The target is a bacteriocin immunity protein from Streptococcus, a type of protein that protects a bacterium from its own antimicrobial peptides. The site considered here is a largely helical surface with adjoining loops, and the binder is a nanobody (VHH).

Target sequence: MMGIKWFSGGKERREAALPIFEELIASMANDRKKEPLKALLVKYRQELKTSGTSTPFIFNQMNIELVKVMADNHIVLSKEQSDLFKALQQLSAIRYGYY

Starting nanobody: EVQLVESGGGLVQPGGSLRLSCAASGRTSSFYQMAWYRQAPGKGRELVAGIIIGDNIVYADSVKGRFTISRDNAKNTLYLQMNSLRPEDTAVYYCVADSGNDWLGLFVENNFDLYWGQGTLVTVSS

Residues are numbered sequentially along each chain, without an antibody numbering scheme. Every structure and every verdict on binding below comes from computation, not experiment. Each mutant is made from the current lead, the best design so far, and compared with it.

The first mutant, F107W in CDR3, is predicted to be damaging. In the starting nanobody, Phe107 rests against target Val67, Met70 and Ala71, while its backbone hydrogen-bonds to that of target Leu77. The mutant cannot be placed reliably on the target, so its contacts are unknown, though the larger indole ring may fit this nonpolar patch less well.

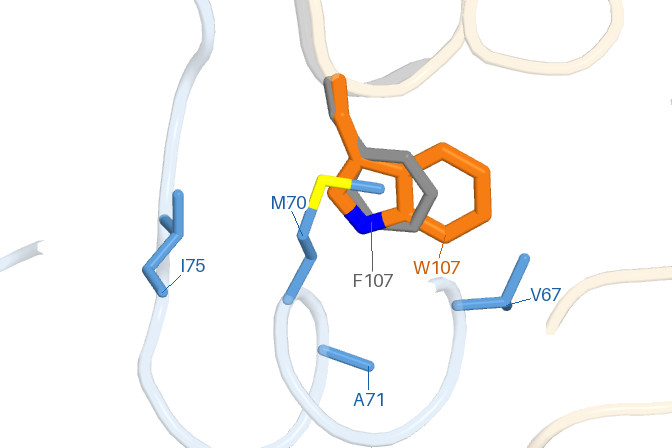
F107W beside target Val67, Met70, Ala71 and Ile75, with the old side chain in gray, the new one in orange and target residues in blue. Dashes in these pictures mark polar contacts in a single prediction; the text counts only contacts that most of the models share.

L104F, also in CDR3, is predicted to be strongly advantageous. Leu104 touches target Met70, Leu77 and Phe85, whereas phenylalanine lies against Leu77, Ser82, Phe85 and Lys86. Its broad ring probably fills the space beside target Phe85 more completely. Elsewhere, binder Asp102 trades a hydrogen bond to target Ser82 for a salt bridge with Lys86, and framework Glu46 gains packing and a hydrogen bond with target His74. This mutant becomes the current lead.

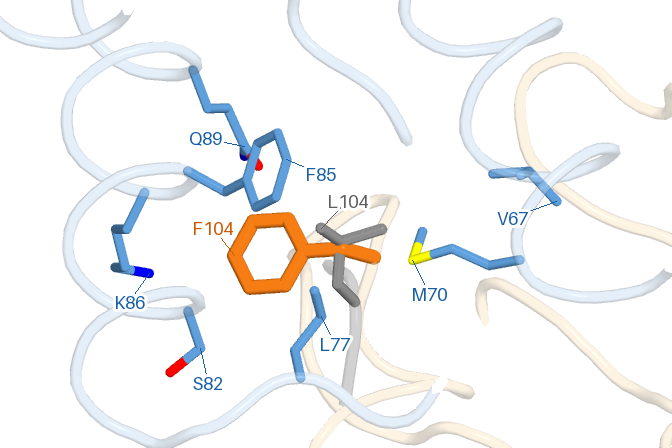
L104F among target Val67, Met70, Leu77, Ser82, Phe85, Lys86 and Gln89.

At the neighboring position, W103L is expected to be damaging. Trp103 spreads across target Asn63, Leu66, Val67, Met70, Phe85, Gln89 and Tyr96. Leucine reaches only Asn63, Val67 and Gln89, with a backbone hydrogen bond to the last. Binder Phe104 takes over some of the vacated surface but leaves target Leu77, and the binder's Glu46 hydrogen bond and Asp102 salt bridge disappear. In this background, the rearrangement apparently fails to make up for the missing indole.

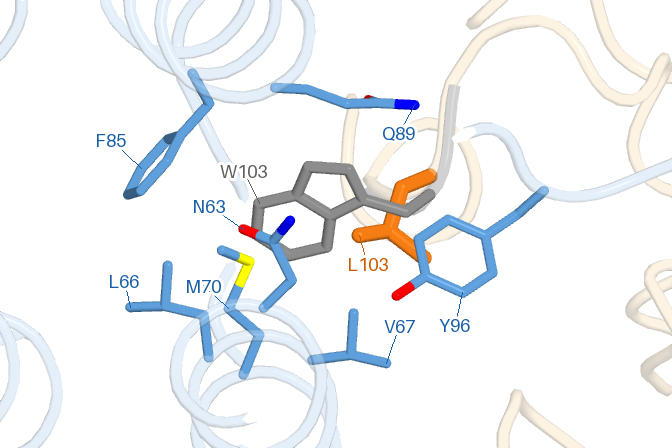
W103L with target Asn63, Leu66, Val67, Met70, Phe85, Gln89 and Tyr96.

In CDR2, I52L is predicted to be tolerated, with essentially no change. Both side chains contact target Val67, and with equal size and similar hydrophobicity they seem to do the same job. The current lead keeps Ile52.

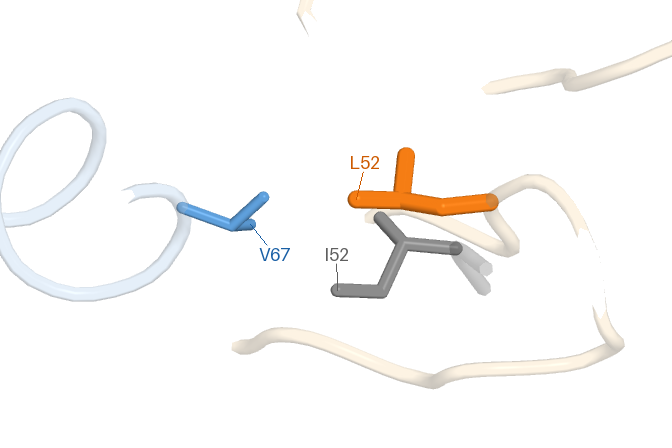
I52L next to target Val67.

For Y32K/F104L/E109Y, the predicted effect is severely damaging. In the current lead, CDR1 Tyr32 meets target Tyr96 and Gly97, Phe104 sits beside target Phe85, and Glu109 touches target Val76 while pairing its backbone with Leu77. No dependable pose emerges for the mutant. Undoing the favorable L104F mutation plausibly contributes, but its share cannot be separated from those of the other two.

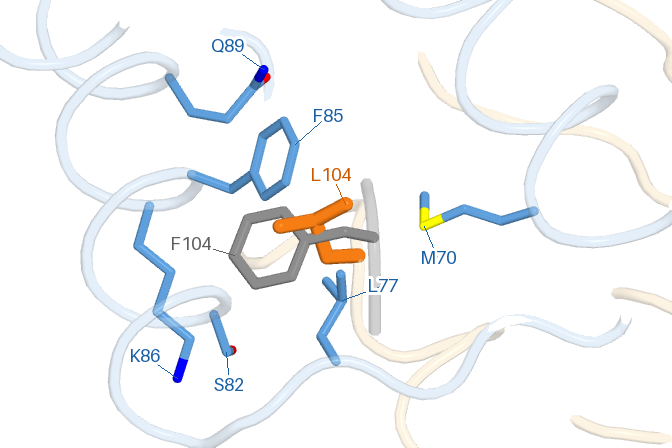
The F104L mutation of this mutant, with target Met70, Leu77, Ser82, Phe85, Lys86 and Gln89.

N56D/F107H/E109V is also predicted to be severely damaging, and its placement is uncertain. Binder Asn56 in CDR2 only grazes target Ile64, but Phe107 and Glu109 both hydrogen-bond to the backbone of target Leu77. A more polar histidine may suit the nonpolar surface under residue 107 poorly, although any of the three mutations could be responsible.

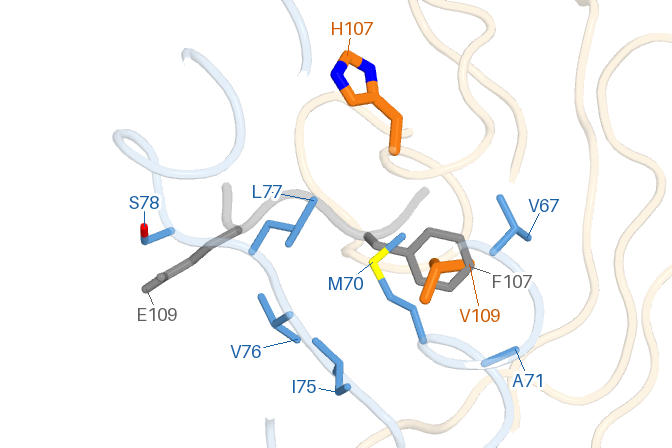
F107H and E109V laid onto the current lead's pose, near target Val67, Met70, Ala71 and Ile75 through Ser78.

The CDR3 mutation V108L comes out as damaging in the prediction. Val108 contacts target Ser82, while leucine instead meets Met70, Ile75 and Leu77, and the nanobody shifts. Binder Ile52 and Asn56 now reach target Ile64, but Glu46 loses its hold on target His74. The longer side chain seems to gain its hydrophobic contacts at the expense of the overall fit.

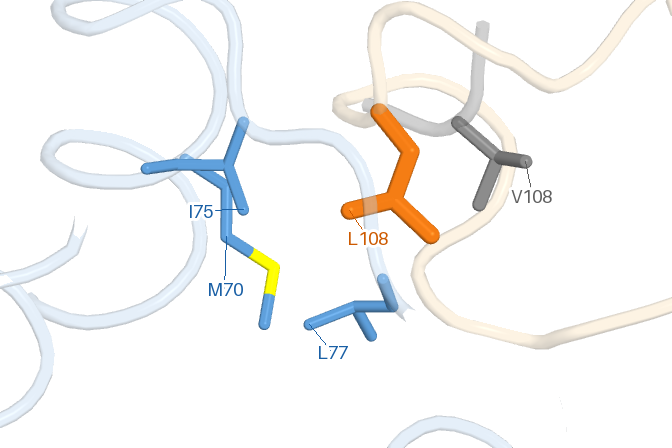
V108L with target Met70, Ile75 and Leu77, the old binder laid onto the new pose.

F107E is predicted to be severely damaging. It removes the ring that covers target Val67, Met70, Ala71 and Leu77, and the resulting model is too uncertain to read contacts from. A likely difficulty is that a carboxylate buried here would give up water without finding a complementary charge.

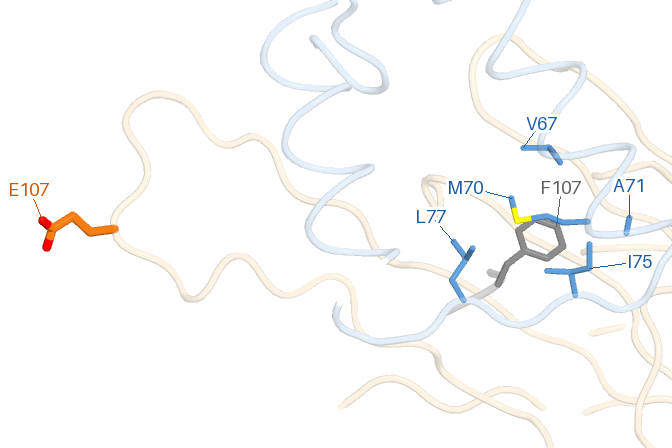
F107E laid onto the current lead's pose, with target Val67, Met70, Ala71, Ile75 and Leu77.

Made now in the Phe104 background, F107W is again predicted to be damaging. Tryptophan keeps the backbone hydrogen bond to target Leu77 and the contacts with Val67 and Met70, but no longer packs against Ala71 or Leu77. The pose moves, and binder Trp103 loses target Leu66 and Met70. This suggests that accommodating the bigger ring disturbs its neighbors.

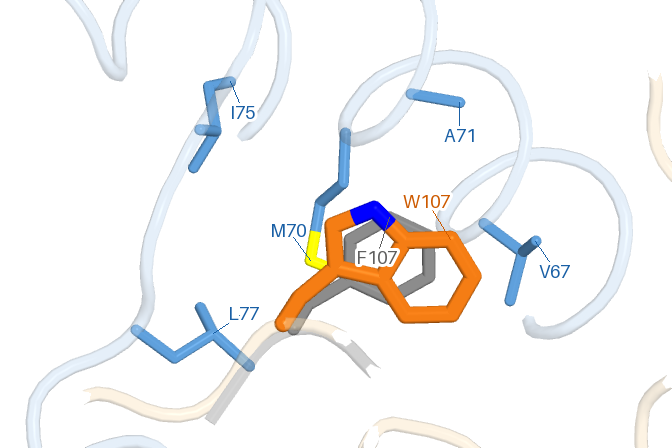
F107W with target Val67, Met70, Ala71, Ile75 and Leu77.

With F104V, the computed effect is severely damaging. Valine still touches target Ser82, Phe85 and Lys86 but falls short of Leu77. The binder's Glu46 contacts with target His74 and its Asp102 salt bridge vanish, and gains such as a hydrogen bond from Trp103 to target Asn63 do not compensate. Both valine and leucine trail phenylalanine, which points to a need for a large, flat side chain.

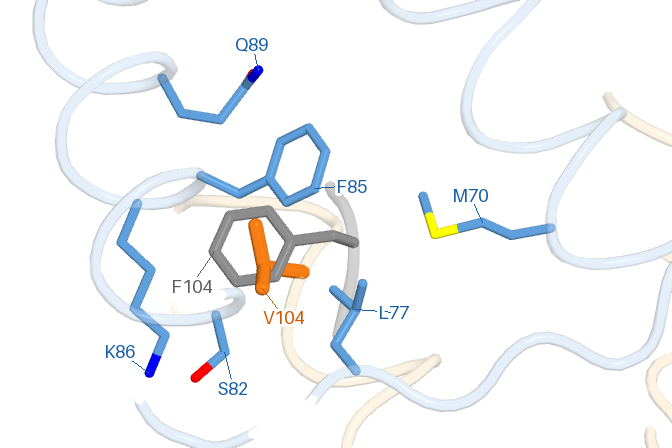
F104V among target Met70, Leu77, Ser82, Phe85, Lys86 and Gln89.

N56M in CDR2 is predicted to be advantageous. Where asparagine merely brushes target Ile64, methionine settles against both Ile64 and Val67, although binder Ile52 loses its packing on the latter. A long, flexible, nonpolar side chain is plausibly a better partner for these aliphatic helix residues than a short amide. The current lead now carries N56M/L104F.

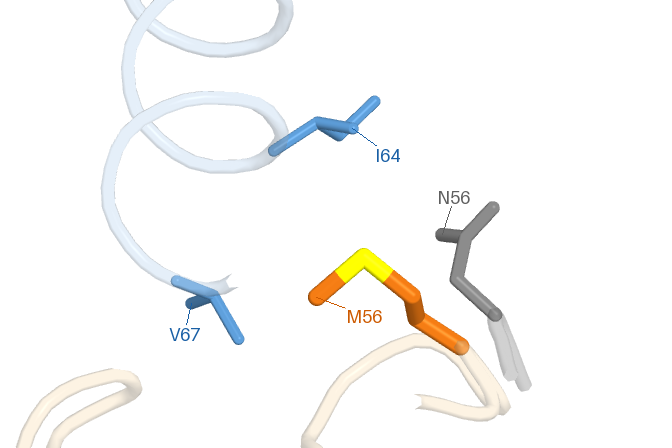
N56M beside target Ile64 and Val67.

The prediction for F107K is severely damaging. Phe107 still covers target Val67, Met70 and Ala71 in the current lead, and the lysine mutant yields no trustworthy arrangement. Since glutamate fares similarly, the patch appears to disfavor charge of either sign.

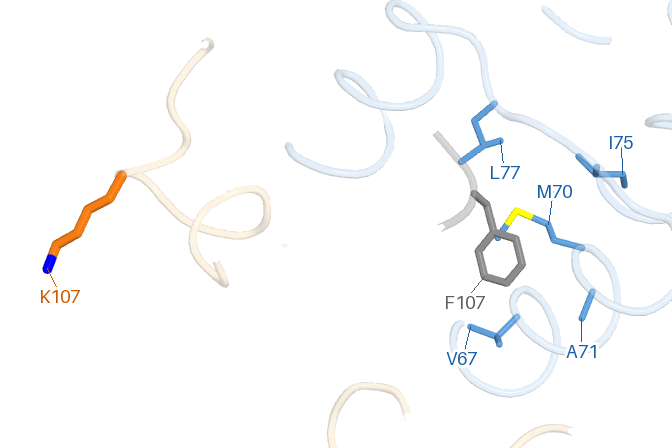
F107K laid onto the current lead's pose, with target Val67, Met70, Ala71, Ile75 and Leu77.

Together, I52L/D55G/W103L are predicted to be advantageous. Leu52 packs against target Val67, which Ile52 now hardly reaches. Asp55 in CDR2 has no stable target contact, and its replacement glycine just skims target Tyr99. Leu103 retains only target Asn63 from tryptophan's wide footprint, while binder Phe104 moves from target Leu77 and Ser82 onto Leu66, Val67 and Met70, and Asp102 loses its salt bridge.

On the earlier lead, W103L alone is damaging and I52L neutral. Glycine's backbone freedom, the removal of a charge or the presence of Met56 might alter the balance, but no mutant isolates the cause. All three mutations enter the current lead.

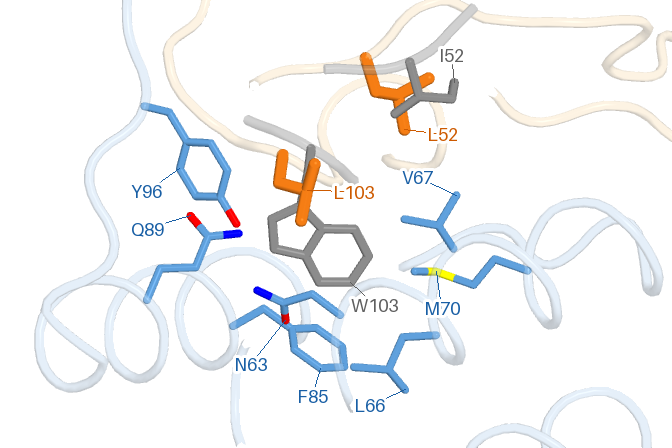
W103L and I52L with target Asn63, Leu66, Val67, Met70, Phe85, Gln89 and Tyr96.

S30W/Q33I/I53L, spanning CDR1 and CDR2, is expected to be severely damaging. Ser30 contacts target Tyr98, whereas tryptophan meets Tyr99. Binder residue 33 makes no lasting contact in either form, and residue 53 stays on target Tyr96. The Asp102 salt bridge returns, but framework Glu46, Leu47 and Asp61 lose their respective contacts with target His74, Ala71 and Lys68. The cost may therefore lie in how the framework sits, with no single mutation clearly to blame.

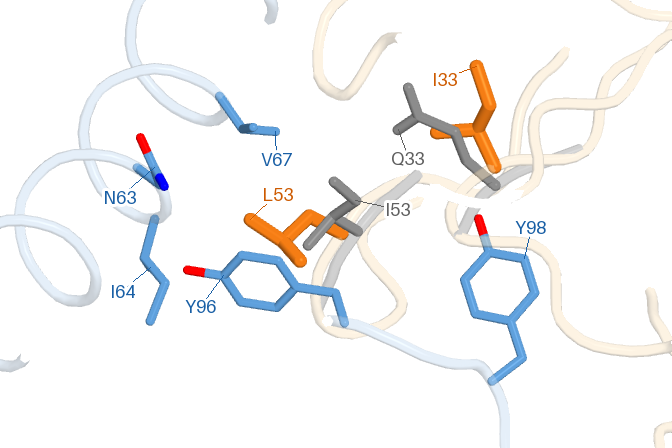
I53L and Q33I with target Asn63, Ile64, Val67, Tyr96 and Tyr98, the old binder laid onto the new pose.

G100S in CDR3 is tolerated, leaving predicted binding about where it was. Neither glycine nor serine engages the target steadily, so there seems to be room for a small side chain but nothing for it to gain. Gly100 stays.

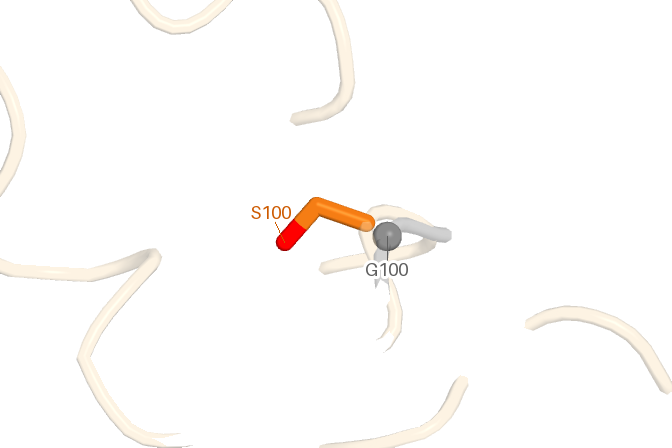
G100S, with no target residue close enough to be drawn.

E109L is predicted to be damaging. Leucine preserves the contact with target Val76 but loses the backbone hydrogen bond to Leu77. In the framework, a salt bridge from Lys64 to target Asp72 replaces the one from Asp61 to target Lys68. A side-chain change can thus disrupt a main-chain interaction, which may be the main cost here.

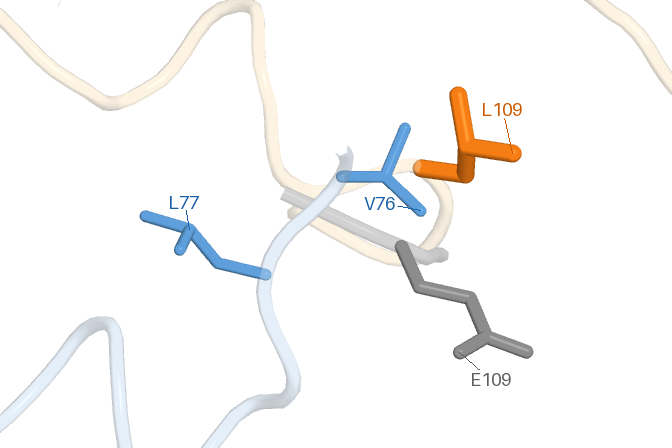
E109L beside target Val76 and Leu77.

The CDR1 mutation Y32N is modelled as tolerated, with no appreciable difference. Tyr32 leans on target Tyr98, while asparagine has no persistent partner, suggesting that this aromatic contact adds little. The mutation is not carried forward.

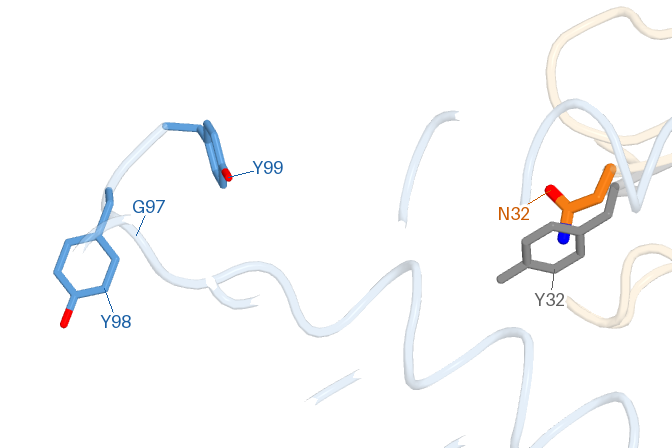
Y32N near target Gly97, Tyr98 and Tyr99.

For S29T/L103F/F104G, the prediction is severely damaging. Residue 29 in CDR1 has no steady contact before or after. Phe103 extends beyond target Asn63 to Leu66, Val67, Phe85 and Gln89, but Gly104 surrenders the packing on target Leu66, Val67, Met70 and Phe85 and scarcely meets Leu77 and Ser82. The pose shifts, taking binder Met56 off target Val67 and bringing Asp102 near the like-charged target Asp83. Losing the ring at 104 is a plausible cause, though it is not tested alone here.

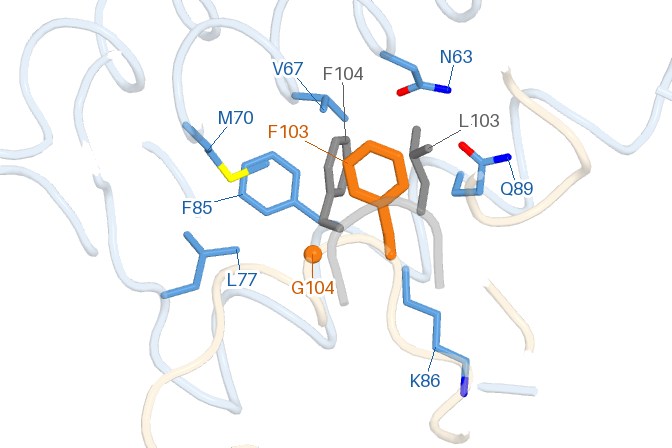
L103F and F104G with target Asn63, Val67, Met70, Leu77, Phe85, Lys86 and Gln89.

F107Y is predicted to be severely damaging. Tyrosine keeps the backbone pairing with target Leu77, packs against Met70, Ala71 and Leu77, and swaps packing on Val67 for a hydrogen bond to its backbone. These contacts do not explain so large a drop. Burying the hydroxyl may cost more than the new bond repays.

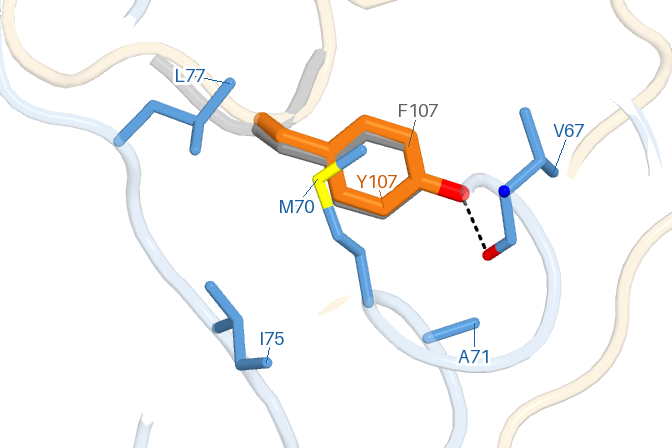
F107Y with target Val67, Met70, Ala71, Ile75 and Leu77.

The best design overall is I52L/D55G/N56M/W103L/L104F. It is predicted to bind far better than the starting nanobody, and its interface is modelled with moderate confidence.

Its sequence: EVQLVESGGGLVQPGGSLRLSCAASGRTSSFYQMAWYRQAPGKGRELVAGILIGGMIVYADSVKGRFTISRDNAKNTLYLQMNSLRPEDTAVYYCVADSGNDLFGLFVENNFDLYWGQGTLVTVSS

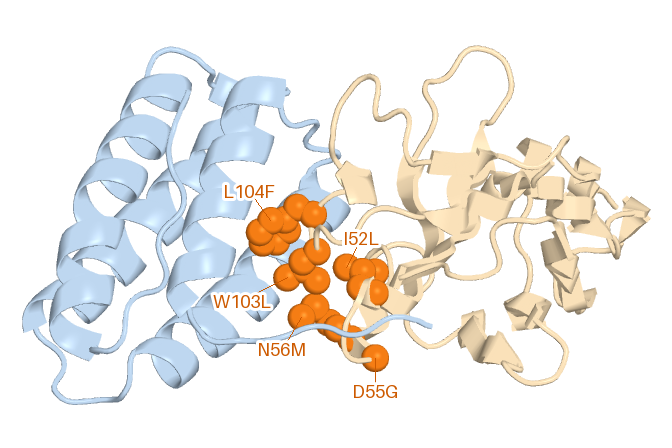
The whole final complex, with the target in pale blue, the binder in pale orange and side chains that differ from the start as orange spheres.

The predictions favor a binder that covers the target's nonpolar helical surface, around Leu66, Val67, Met70, Ala71 and Phe85, with phenylalanines at CDR3 positions 104 and 107. Position 104 does worse with smaller side chains, and position 107 with a bigger ring, an added hydroxyl or either charge. Binder Phe107 and Glu109 also pair with the backbone of target Leu77, and the compact Val108 between them is preferred to leucine. Position 103 depends on context: tryptophan beats leucine as a single change, yet leucine belongs to the best combination.

Around this core, the predictions favor nonpolar CDR2 side chains facing target Ile64 and Val67, most clearly methionine at 56, while binder positions 32 and 100 accept the substitutions tried. They argue against shrinking or polarizing the two central rings, and against changes that break the backbone pairing or draw the framework away from target Lys68, Ala71 and His74, even when new contacts appear elsewhere.